# Editing an antibody Fv against a WYL domain-containing protein

The starting design is an antibody Fv that sits across strands and helices of a WYL domain-containing protein from Gammaproteobacteria. All structures and binding outcomes here are computational predictions, not experimental measurements.

Target sequence: MAVVEFSAERARWVADEQWHPDQQGEWLAGGRYRLTIPYGDPRELIADILKQGAGAEVISPPQLRKQLIAQISAMAALYE

Starting design: VH: QVQLQQSGAELMNPGASVKISCKSTGYTSRSLIFEWVKQRPGHGLEWMGEIAVYSGYINHNEKFKGKAIFTADASSNTAYMELSSLTSEDSAVYYCARELVTKLFDAFYWGQGTLVTVSA VL: DVLMTQTPLSLPVSLGDQASISCRSSQTLVTILGFNFLEWYLQKPGQSPKLLIYKVTDRLSGVPDRVSGSGSGTDFTLKISRVEAEDLGVYYCFQIGIETLTFGGGTKLEIK

H: and L: mark the binder's heavy and light chains, each numbered sequentially; unprefixed residues belong to the target. The heavy chain covers the strands and the Ser60–Pro61–Pro62 segment, while light-chain CDR-L1 lies against the helices bearing Arg43 and Gln67. Each candidate is compared with the parent sequence, the best design so far.

## H: tyrosine 57 to tryptophan, L: phenylalanine 35 to threonine

This candidate is expected to reduce affinity sharply. In the parent sequence, H:Tyr57 of CDR-H2 rests on Ser60, Pro61 and Pro62, and L:Phe35 of CDR-L1 covers Ala70 and Gln71. No reliable pose emerges, and either edit could be responsible.

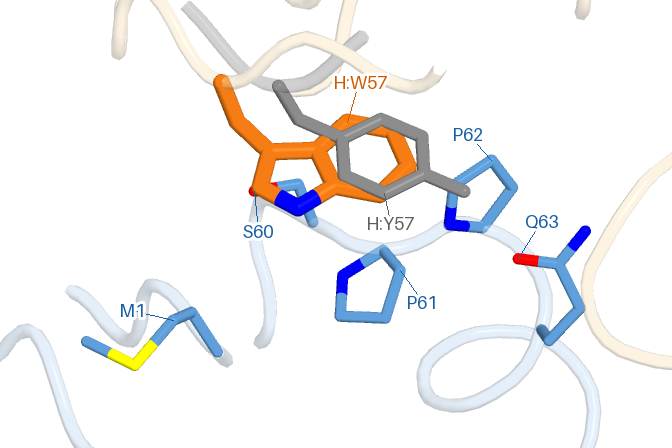
H: tyrosine 57 to tryptophan near Ser60, Pro61 and Pro62, with the old side chain gray, the new one orange and target residues blue. Here and below, any dashes link polar atoms that lie close in one sampled model; only those that persist from model to model count as bonds in the text.

## H: aspartate 106 to glutamate, L: phenylalanine 35 to leucine

Affinity is expected to fall. The longer H:Glu106 in CDR-H3 forms a salt bridge with Lys66, which aspartate only grazes, but L:Leu35 retains Ala70 without Gln71. Hydrogen bonds to Arg65 and Gln67 disappear elsewhere, possibly outweighing the new charge pair.

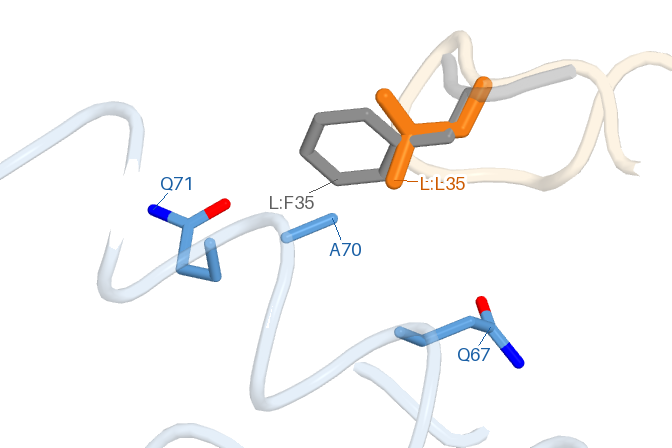
L: phenylalanine 35 to leucine, with Gln67, Ala70 and Gln71.

## H: alanine 52 to histidine

This edit alone is expected to reduce affinity greatly. H:Ala52 in CDR-H2 just reaches Ser60, and histidine leaves the binder without a dependable placement. There is probably too little room for a ring.

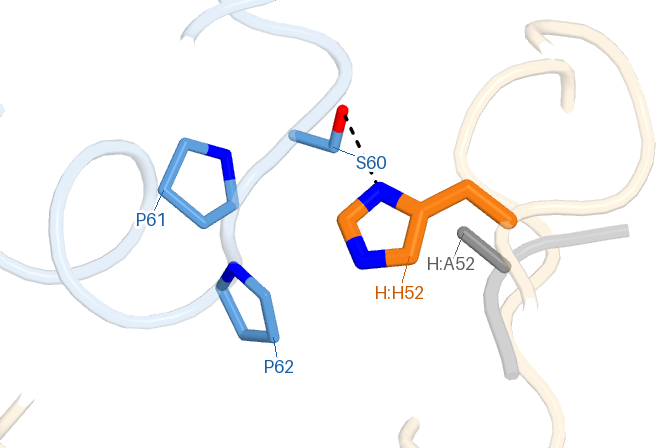
H: alanine 52 to histidine, with Ser60, Pro61 and Pro62.

## H: tyrosine 57 to valine

A large reduction in affinity is expected, and the pose becomes uncertain. Short, branched valine probably cannot replace the flat face that tyrosine presents to Pro61 and Pro62.

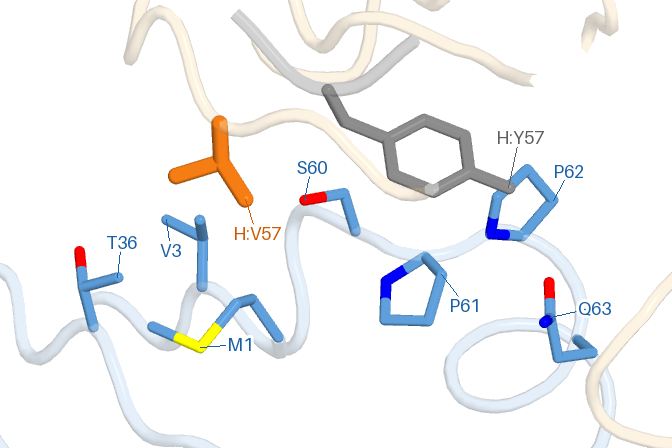
H: tyrosine 57 to valine, with target residues including Ser60, Pro61 and Pro62.

## H: serine 31 to leucine, L: phenylalanine 35 to tyrosine

These edits are expected to reduce affinity. H:Ser31 in CDR-H1 sits against Ile59 and Arg65, where leucine adds bulk, while tyrosine adds a hydroxyl near Ala70 and Gln71. Without a trustworthy pose, the cause remains open.

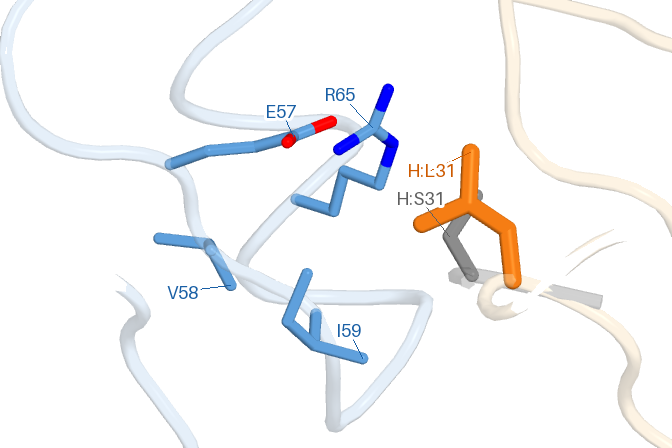
H: serine 31 to leucine, with Glu57, Val58, Ile59 and Arg65.

## H: aspartate 106 to asparagine, L: isoleucine 98 to glutamine

Together, these edits are expected to enhance affinity, and both enter the parent sequence. L:Gln98 in CDR-L3 makes a backbone hydrogen bond to Gln63, where isoleucine has no lasting contact, and L:Ile96 gains backbone hydrogen bonds to Gln63 and Lys66.

H:Asn106 makes no persistent contact. H:Glu99 loses its salt bridge to Lys66, and H:Val101 its backbone bond to Arg65. A better-seated CDR-L3 may compensate, though neither edit is isolated.

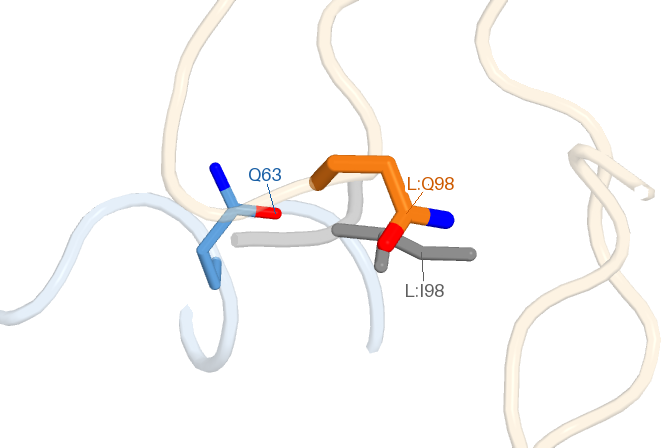
L: isoleucine 98 to glutamine, with Gln63.

## H: arginine 30 to threonine, H: alanine 52 to histidine

The pair is expected to reduce affinity severely. Threonine gives up the salt bridge between H:Arg30 of CDR-H1 and Glu5. H:His52 meets Ile59 in a shifted pose, and H:Ile33 leaves Pro62. Histidine is already unfavorable alone, so threonine's share is unclear.

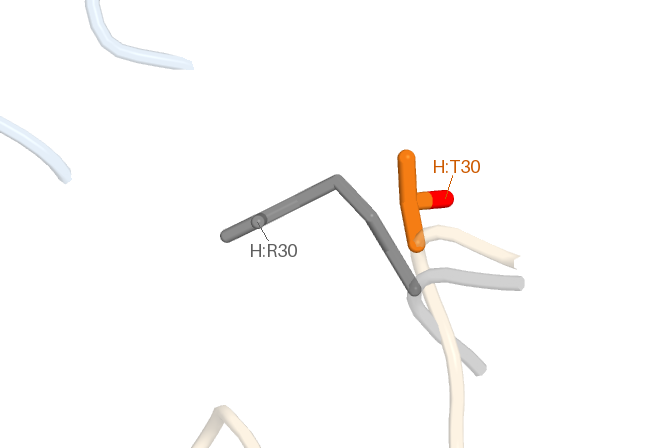
H: arginine 30 to threonine, with the old binder laid onto the new pose and no target residue close enough to draw.

## H: alanine 52 to histidine

On the updated parent sequence, this edit is again expected to reduce affinity greatly. No credible pose results, consistent with crowding beside Ser60.

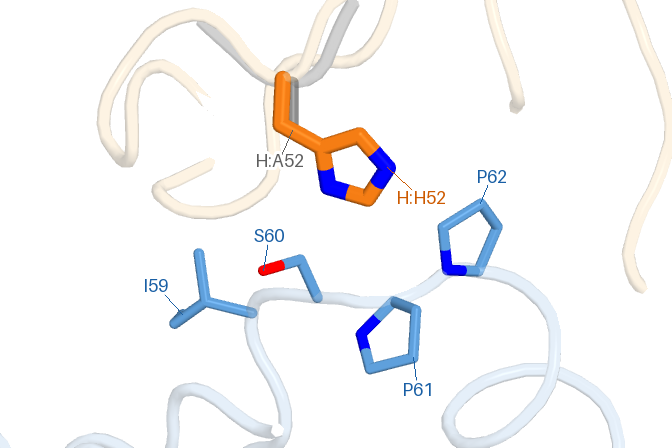
H: alanine 52 to histidine, laid onto the earlier pose, with Ile59, Ser60, Pro61 and Pro62.

## H: arginine 30 to leucine, L: isoleucine 96 to arginine

Expected affinity drops steeply, and the binder cannot be placed reliably. Leucine removes a positive charge near Arg34 but cannot pair with Glu5. Arginine brings a positive charge to where L:Ile96 lies against Lys66. Either change could be costly.

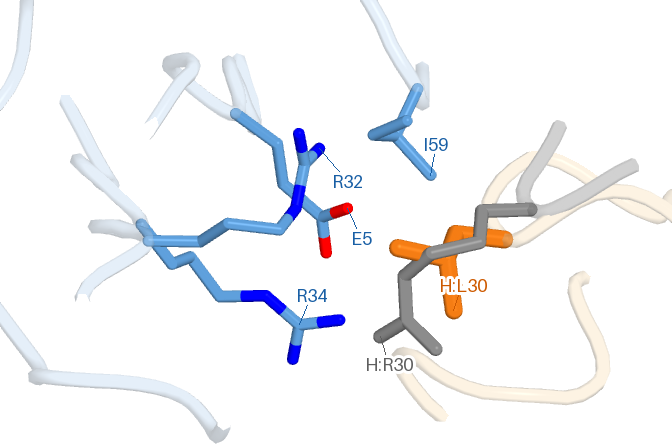
H: arginine 30 to leucine, laid onto the earlier pose, with Glu5, Arg32, Arg34 and Ile59.

## H: tyrosine 57 to phenylalanine, L: isoleucine 96 to leucine

Affinity is expected to stay about the same, and the parent sequence stands. H:Phe57 preserves the packing on Ser60, Pro61 and Pro62, suggesting that the hydroxyl is dispensable. L:Leu96 keeps the backbone bond to Lys66 but loses the packing there and the bond to Gln63.

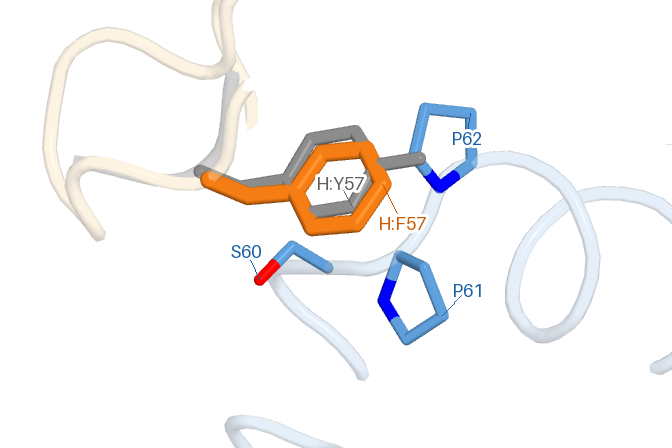
H: tyrosine 57 to phenylalanine, with Ser60, Pro61 and Pro62.

## H: threonine 102 to phenylalanine, L: leucine 33 to tyrosine

This candidate is expected to enhance affinity and becomes the parent sequence. L:Tyr33 in CDR-L1 keeps leucine's packing on Arg43 and Ile46 and exchanges Gln67 for Gln71, while H:Ser31 gains a hydrogen bond to Glu57. The longer aromatic side chain may bridge the helices better. Neither residue at H:102 in CDR-H3 holds a target contact, but an indirect contribution remains possible.

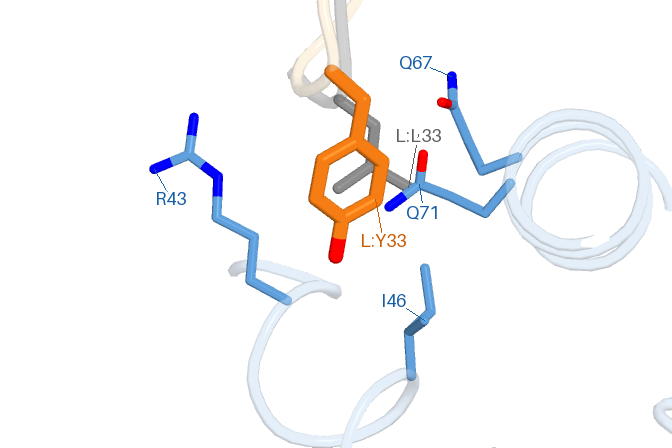
L: leucine 33 to tyrosine, with Arg43, Ile46, Gln67 and Gln71.

## H: tyrosine 57 to histidine, L: tyrosine 33 to arginine

A major loss of affinity is expected, with no settled pose. Histidine offers the prolines a smaller, more polar ring, and L:Arg33 may be repelled by Arg43.

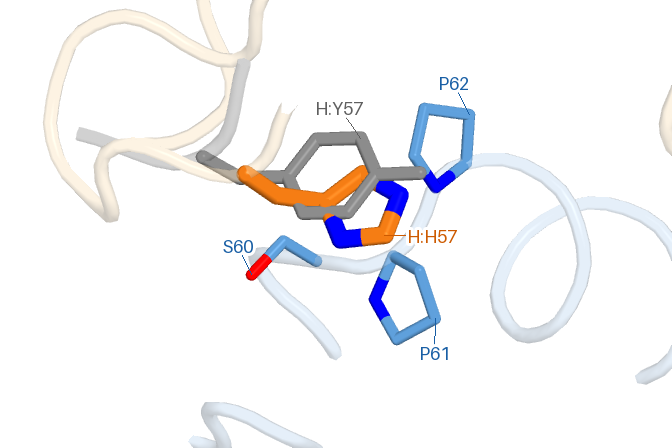
H: tyrosine 57 to histidine, with Ser60, Pro61 and Pro62.

## H: tyrosine 57 to isoleucine, L: tyrosine 33 to valine

The combination is expected to reduce affinity drastically, and its placement is unresolved. Branched side chains replace the rings facing Pro62 and Ile46, so hydrophobicity alone appears insufficient at one or both sites.

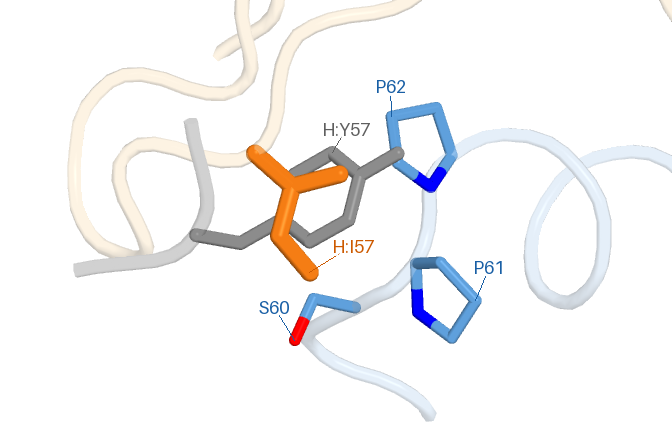
H: tyrosine 57 to isoleucine, with Ser60, Pro61 and Pro62.

## H: serine 55 to alanine, L: leucine 101 to asparagine

Lower affinity is expected. H:Ala55 in CDR-H2 still touches Val3 and Ile59 but lacks serine's hydrogen bond to Ser60. L:Asn101 in CDR-L3 loses leucine's glancing contact with Gln63 and Lys66, and L:Gln98 releases Gln63. Either lost bond could contribute.

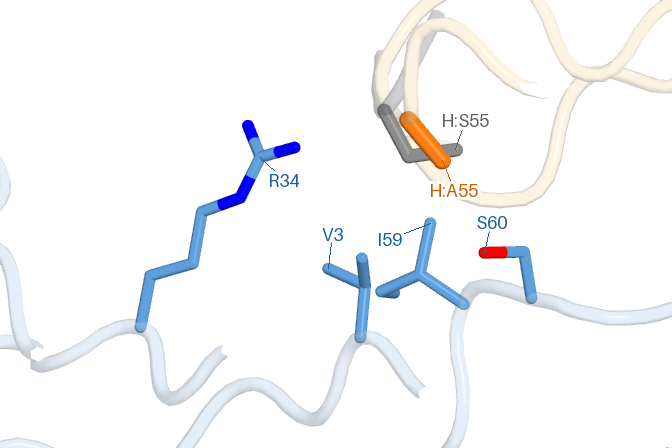
H: serine 55 to alanine, with Val3, Arg34, Ile59 and Ser60.

## L: phenylalanine 35 to valine, L: glutamine 98 to threonine

Little change in affinity is expected, and neither edit is kept. L:Thr98 retains the backbone bond to Gln63, while L:Val35 only brushes Ala70. The ring at L:35 thus appears dispensable here, perhaps because L:Tyr33 already covers Gln71.

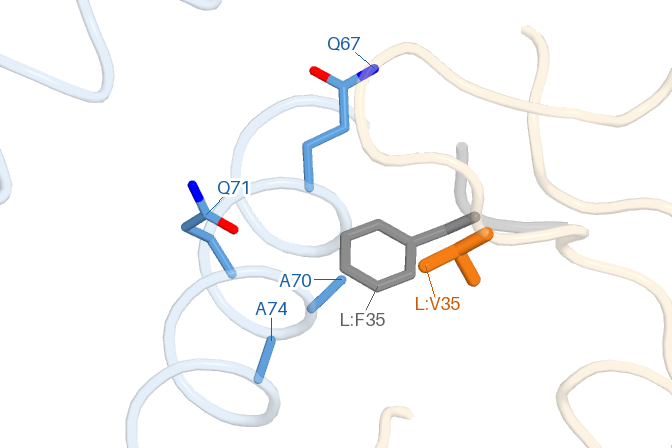
L: phenylalanine 35 to valine, with Gln67, Ala70, Gln71 and Ala74.

## L: glycine 97 to serine

This edit is expected to enhance affinity and is retained. Both residues make only marginal contact with Gln63, and H:Glu50 loses its packing on Pro62, so the contacts do not explain the gain. Serine might stiffen CDR-L3.

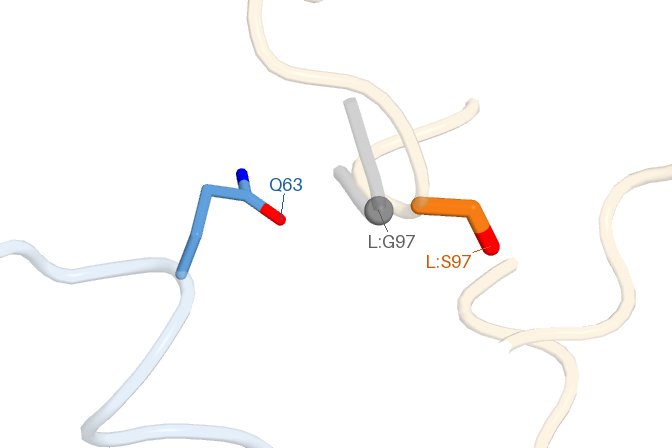
L: glycine 97 to serine, with Gln63.

## The resulting design and the target's preferences

The best design carries H:Phe102, H:Asn106, L:Tyr33, L:Ser97 and L:Gln98. It is expected to enhance affinity greatly over the start, with moderate confidence in its modelled interface.

Final design: VH: QVQLQQSGAELMNPGASVKISCKSTGYTSRSLIFEWVKQRPGHGLEWMGEIAVYSGYINHNEKFKGKAIFTADASSNTAYMELSSLTSEDSAVYYCARELVFKLFNAFYWGQGTLVTVSA VL: DVLMTQTPLSLPVSLGDQASISCRSSQTLVTIYGFNFLEWYLQKPGQSPKLLIYKVTDRLSGVPDRVSGSGSGTDFTLKISRVEAEDLGVYYCFQISQETLTFGGGTKLEIK

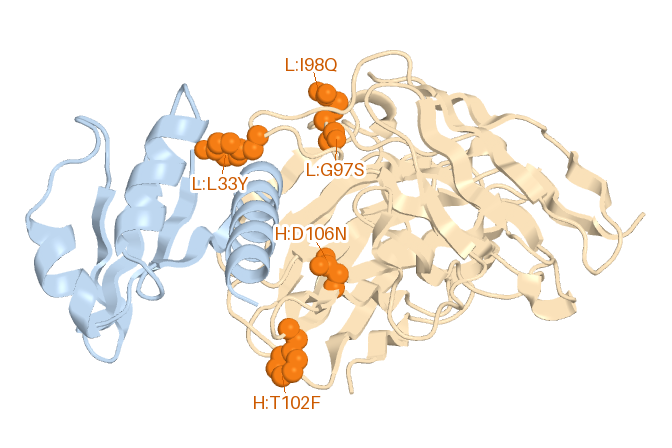
The whole final complex, with the target pale blue, the binder pale orange and side chains that differ from the start as orange spheres.

On the heavy chain, the predictions favor tyrosine or phenylalanine at H:57 against Pro61 and Pro62, and a small residue at H:52. They also support keeping H:Ser55 bonded to Ser60 and H:Arg30 paired with Glu5, though neither is tested alone.

On the light chain, they favor tyrosine at L:33 across Arg43, Ile46 and Gln71, with L:Ile32 and L:Phe37 packed against the helices. CDR-L3 does best with serine at L:97 and backbone hydrogen bonds from L:96 and L:98 to Gln63 and Lys66; a salt bridge to Lys66 appears unnecessary.

The clearest edits to avoid are histidine at H:52 and valine at H:57. Paired edits also argue against tryptophan, histidine or isoleucine at H:57, and against positive charges facing Arg43 or Lys66.